The target is an AAA family ATPase from Bacteroidales, or possibly one domain of it. The binder, a nanobody, sits at a site made mostly of beta strands.

Target sequence: MGFYTKVEYHTNEGRIDLVLQTDQYIYIMEFKLNGTAEEALQQIKEKHYALPFEADSRKLLRIGINFSSKTRNIEKWLAED

Starting nanobody, numbered sequentially along the chain: QVQLVESGGGLVQPGGSLRLSCAASGFTSRLSTMGWFRQDPGKEREFVAALLVIAGLTAYADSVKGRFTISRDNAKNTLYLQMNNPKPEDTAVYYCARADRSSGGRTPSDYDYWGQGTQVTVSS

The predicted pose of the binder on its target:
């Protein structure tokens, strides 16, 4: 099993919060604090964070994640492939 | 036809352990969230844990963090809740839930499908 994590992955459109890569998947993750998972997911799409991986044969997942400072935990996520 | 069937409930002593299972069948989408909720009579369902199936991302209620573990057997399409060190306050009917739109949250309205529930009783 192999994977790598890249915090603050830089692109021409900005910085991705987290990229996790496995043998089968590329996960592009954005986090919001006390925001919405929809906002996080929309940022991935609007900033074209998937473009660096367009020639990659692995499956790509976009995951928008909203944290709550009240619960100190994930409140919601939305994922798209 | 889509179906979620919970099993593994029963009586457990405080400090012991119990594992709940949820067999899922008839679902065609692999991009999904599965979760566990629990309910006392006359109350709303309370979030316990959720798992984004393909990514392995998890979330837990504060009251169970460090004691309960959500996991999935990919080969059997079965979701588990491992309940370690249960307390009398964990007594409830436990429900398995699934959201096919790949959303995961702490609110029952985030989930599209539900099992029938399994009773867990932690003796006092």

Nothing here is measured in a lab: the structures are computed, and each effect is judged from a prediction of the interface. Every step mutates the parent sequence, the best nanobody so far.

## Step 1

L57 in CDR2 packs against target I65, I74 and W77, while S102 in CDR3 touches target A79 and shares a backbone hydrogen bond with it. What's the likely effect of L57Y+S102K?

Likely a loss in binding. No reliable pose emerges, and either larger side chain could be crowding the interface.

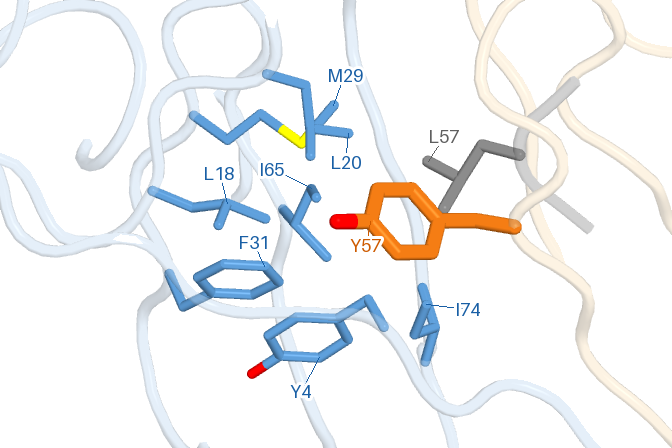
L57Y near target M29, I65 and I74, with the old side chain gray, the new one orange and the target's residues blue. These views use one predicted model apiece and draw its polar contacts as dashes; only those that persist from model to model count as bonds in the text.

## Step 2

L57 has the same hydrophobic neighbors, and G105 in CDR3 grazes target E75 and K76. Does L57Q+G105R improve or worsen binding?

It is predicted to worsen it greatly, leaving the pose uncertain. Glutamine may be too polar for that patch, or arginine too large for the loop.

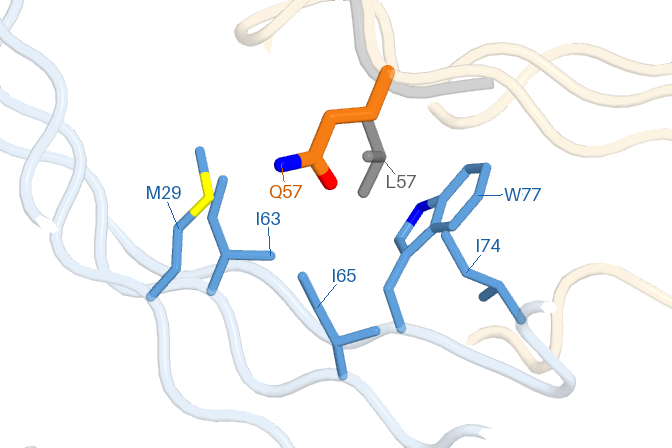
L57Q overlaid on the parent's pose, near target I63, I65, I74 and W77.

## Step 3

A55 in CDR2 rests on target Y27, and G104 in CDR3 makes a backbone hydrogen bond with target W77. Does A55W+G104I send binding up, down or leave it flat?

Far down, in the prediction. The complex cannot be placed reliably, perhaps because one or both sites lack room.

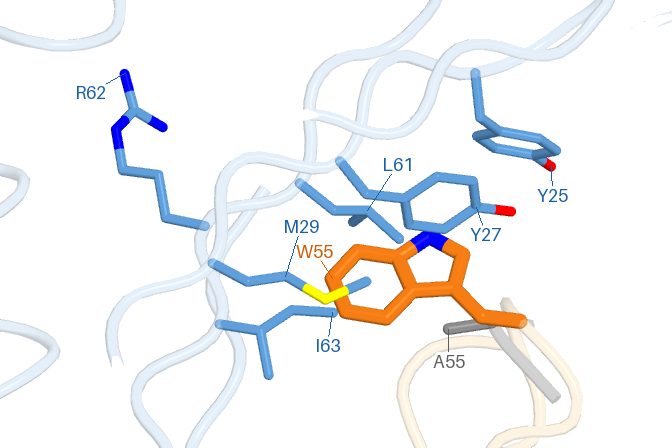
A55W overlaid on the parent's pose, near target Y25, Y27 and L61.

## Step 4

S102 both touches and hydrogen-bonds to target A79. How would you describe the impact of S102G on binding?

Positive, most likely, and S102G is carried forward. The backbone bond survives, and glycine may let the loop settle more easily against the strand. In CDR1, R30 gains a salt bridge to target D81, though it also nears the like-charged target K59.

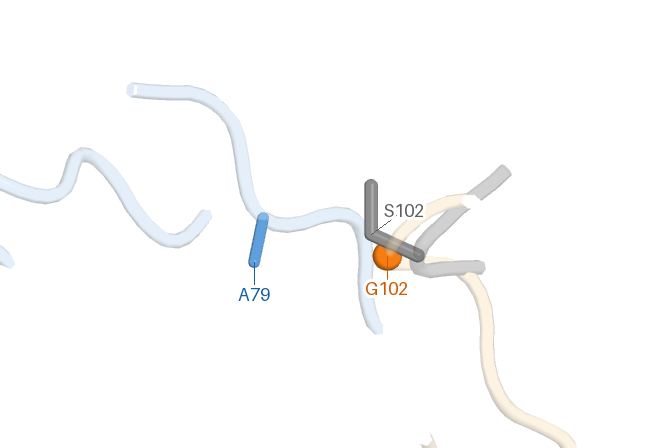
S102G beside target A79.

## Step 5

L57 lies against target I65, I74 and W77, while S103 in CDR3 brushes target W77 and L78. What's the likely effect of L57I+S103V?

Likely a gain in binding, so both mutations join the parent sequence. I57 packs on target I63 and W77, and V103 on target K76. Binder A59 now touches target I74 and binder K65 hydrogen-bonds to target N73, while R106 loses its bond to target I74's backbone. Either branched side chain may fit better, and valine also suits a strand.

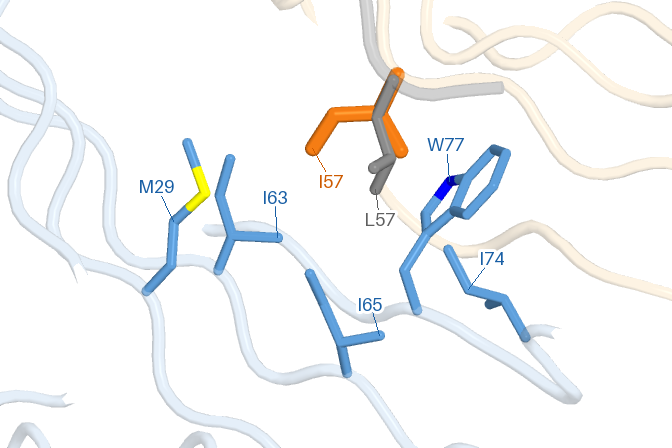
L57I among target I63, I65, I74 and W77.

## Step 6

G104 pairs with the backbone of target W77. Does G104V alone improve or worsen binding?

It is expected to worsen it sharply, and no dependable pose remains. The pairing probably needs glycine's small size or its unusual backbone angles.

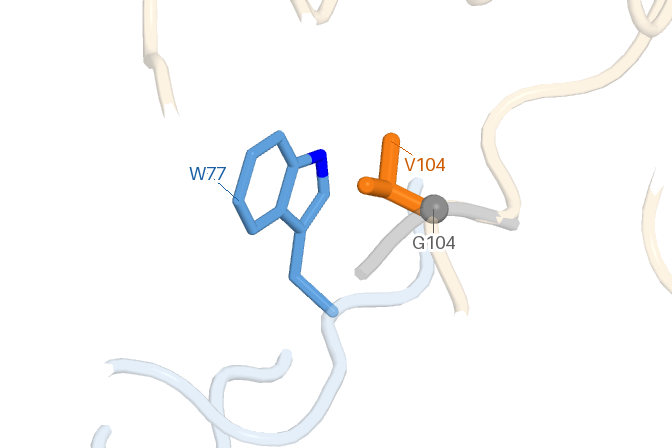
G104V beside target W77.

## Step 7

R30 bridges to target D81 near target K59, and G104 bonds to target W77. Is binding up, down or flat with R30T+G104R?

Well down, as modelled, with an unresolved pose. Threonine cannot form the salt bridge, but losing glycine 104 could be explanation enough.

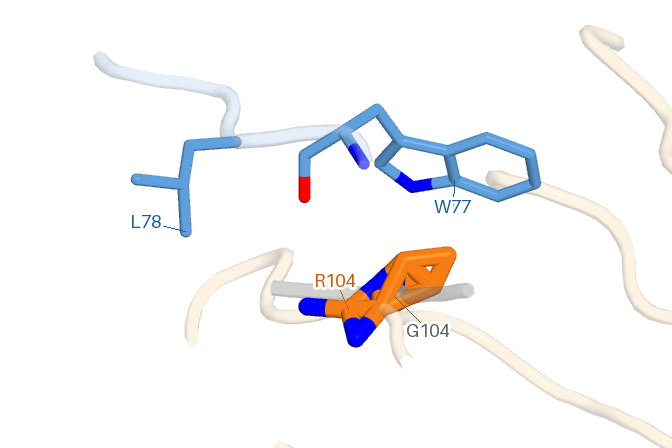
G104R beside target W77 and L78.

## Step 8

G104 pairs with target W77, and R106 in CDR3 packs on target E75 and bonds to its backbone. How would you describe the impact of G104W+R106L?

Strongly negative, most likely. No trustworthy pose appears. Tryptophan plausibly disrupts the pairing, which obscures any effect of leucine.

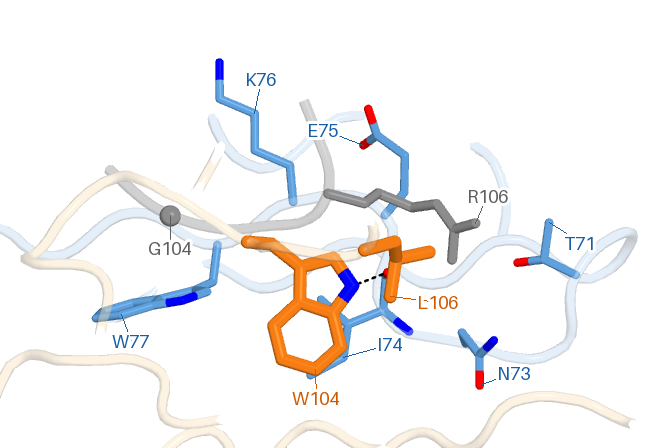
G104W+R106L near target E75, K76 and W77.

## Step 9

L31 in CDR1 touches target A79, and G102 bonds to that residue's backbone. What's the likely effect of L31I+G102P?

Likely a large loss in binding, with no clear pose. Proline stiffens the loop and has no backbone NH to donate, which could break the pairing, though isoleucine may also contribute.

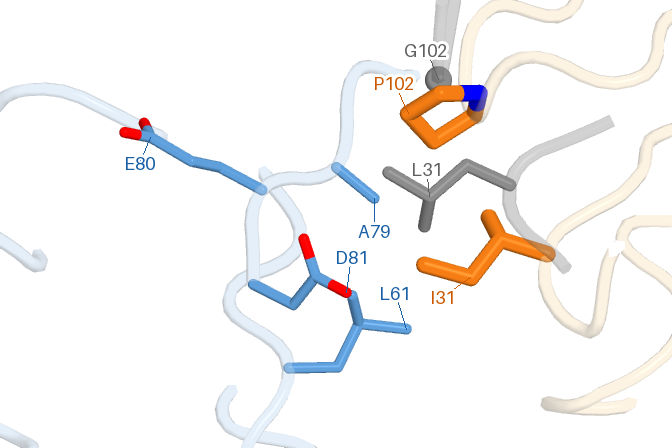
L31I+G102P near target L61, A79 and D81.

## Step 10

A55 contacts target Y27, and G104 bonds to target W77. Does A55M+G104R improve or worsen binding?

The prediction is much worse, and the placement is unreliable. Replacing G104 is the probable cause, so this says little about methionine at 55.

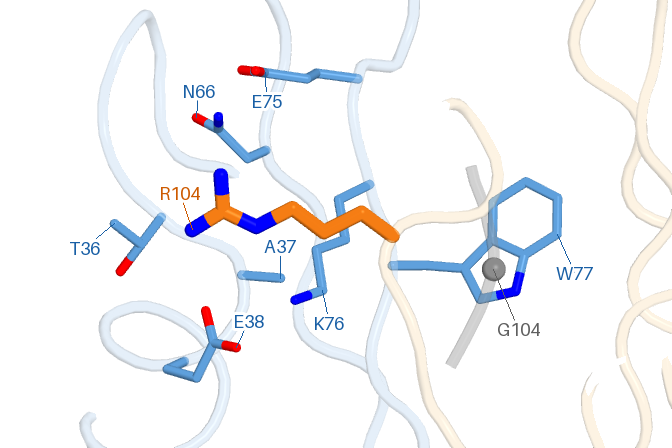
G104R overlaid on the parent's pose, near target E75, K76 and W77.

## Step 11

I54 in CDR2 packs on target Y25 and L61, and its backbone bonds to target Y27. Up, down or flat: how does I54V affect binding?

Flat, by prediction, so the parent stays. Valine keeps only the Y25 contact, but R30 now packs on target Y25, L61 and D81, possibly compensating.

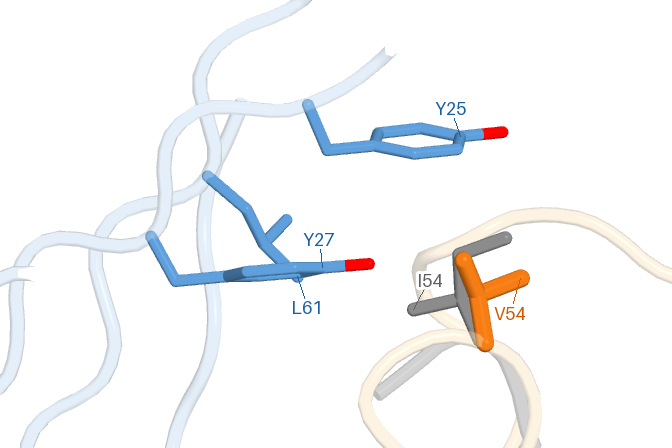
I54V near target Y25, Y27 and L61.

## Step 12

R101 in CDR3 only skims target L78 and A79. How would you describe the impact of R101Y on binding?

Negligible, most likely, and it is not kept. Tyrosine merely grazes A79, suggesting that this side chain contributes little.

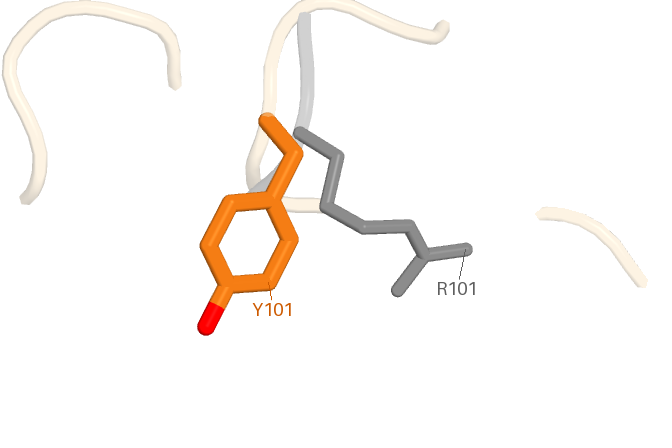
R101Y, with no target residue close enough to draw.

## Step 13

L31 leans on target A79, and G104 pairs with target W77. What's the likely effect of L31W+G104Y?

Likely a steep loss in binding. The pose is in doubt, as with every G104 replacement so far, so tryptophan's own effect is unknown.

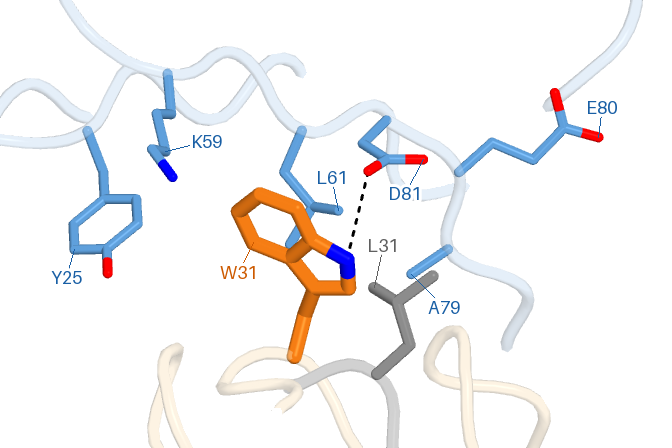
L31W near target L61, A79 and D81.

## Step 14

Binder A59 in CDR2 packs on target I74, while R101 has only glancing contacts. Does A59S+R101F improve or worsen binding?

It probably worsens it. S59 hydrogen-bonds to target N73 and the backbone of I74, and F101 hardly reaches target A79. Since tyrosine at 101 looks neutral, trading hydrophobic packing for polar bonds at 59 is the likelier, though unproven, cause.

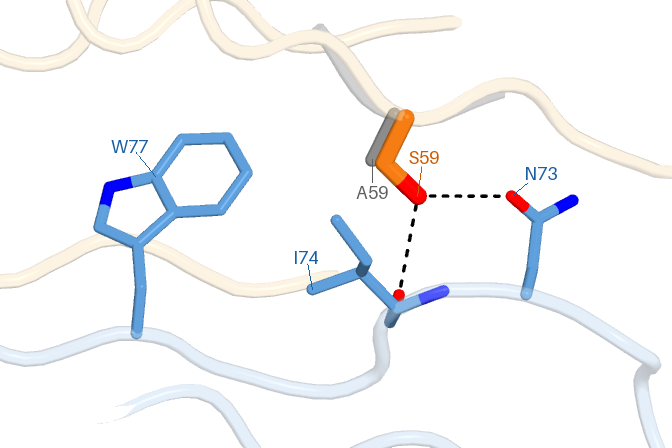
A59S near target N73, I74 and W77.

## Step 15

R106 lies against target E75 and pairs with its backbone. Is binding up, down or flat with R106H?

Predicted flat, and the parent is unchanged. Histidine keeps both contacts and adds a hydrogen bond to target I74's backbone. The main-chain pairing may matter more here than the positive charge.

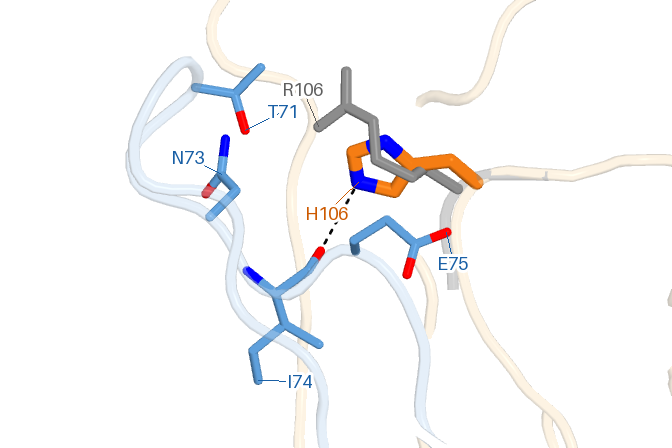
R106H near target N73, I74 and E75.

## Step 16

L31 touches target A79, and L52 in CDR2 packs on target W77. How would you describe the impact of L31I+L52I on binding?

Very negative, most likely. I31 shifts to target L61 and D81, I52 stays on W77, and R106 gains contact with target N73. However, I57 loses target I63 and W77, and binder A59 loses target I74. Branching next to the backbone at either position may push CDR2 off the hydrophobic patch.

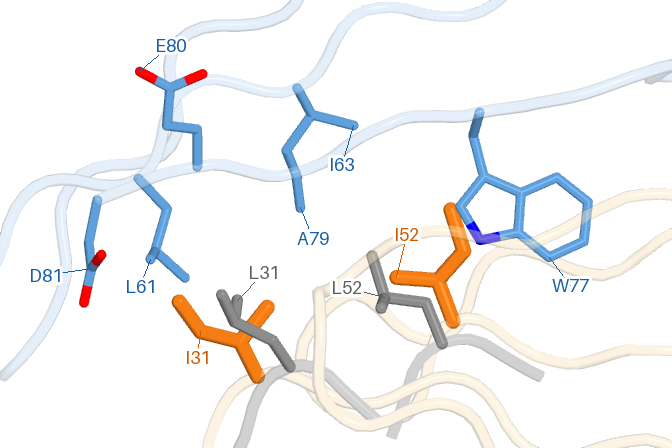
L31I+L52I near target L61, W77, A79 and D81.

## Step 17

R30 bridges to target D81 but sits near the positive target K59, while T33 in CDR1 packs on and hydrogen-bonds to target W77. What's the likely effect of R30D+T33S?

Likely a gain in binding, and both are kept. D30 forms a salt bridge with K59, and S33 preserves both W77 contacts. Turning repulsion into attraction is a plausible reason, although neither mutation is tested alone.

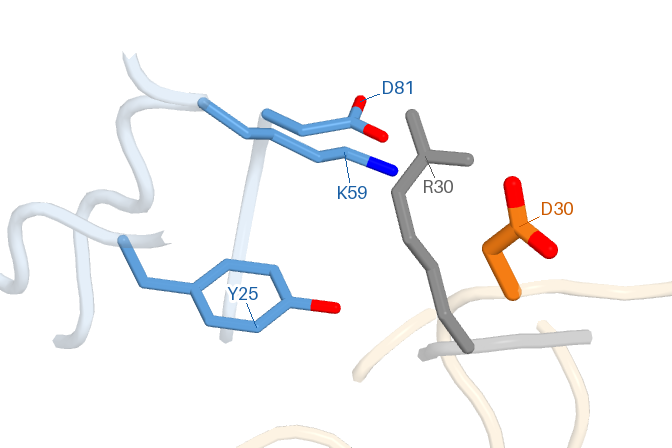
R30D near target Y25, K59 and D81.

## What the predictions favor

The best design carries R30D+T33S+L57I+S102G+S103V. It is predicted to bind far better than the start, with moderate confidence in its interface.

Final sequence: QVQLVESGGGLVQPGGSLRLSCAASGFTSDLSSMGWFRQDPGKEREFVAALLVIAGITAYADSVKGRFTISRDNAKNTLYLQMNNPKPEDTAVYYCARADRGVGGRTPSDYDYWGQGTQVTVSS

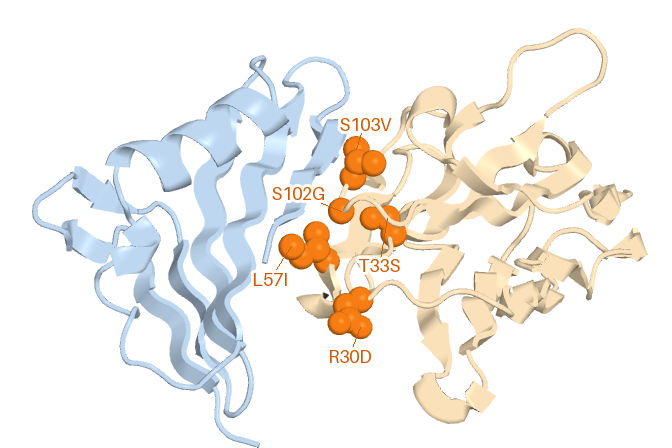
The whole final complex, with the target pale blue, the binder pale orange and the side chains that differ from the start as orange spheres.

The predictions favor a CDR3 that runs along the target's strand, with binder positions 102, 104 and 106 pairing with the backbones of target A79, W77 and E75. Glycine suits 102 and appears essential at 104. Position 106 accepts arginine or histidine, V103 packs on target K76 and L78, and D110 bridges to K76.

Target W77 anchors the side-chain packing, meeting a small hydroxyl residue at binder 33 and the aliphatic A50, L52 and I57. Isoleucine or valine at 54 covers target Y25, A55 meets target Y27, and L31 rests near target A79. At the rim, the best design sets an acidic residue at 30 opposite target K59.

Above all, the predictions argue against replacing G104. Proline or lysine at 102, tyrosine or glutamine at 57, serine at 59 and isoleucine at 31 or 52 also call for caution, although each appears only in double mutants.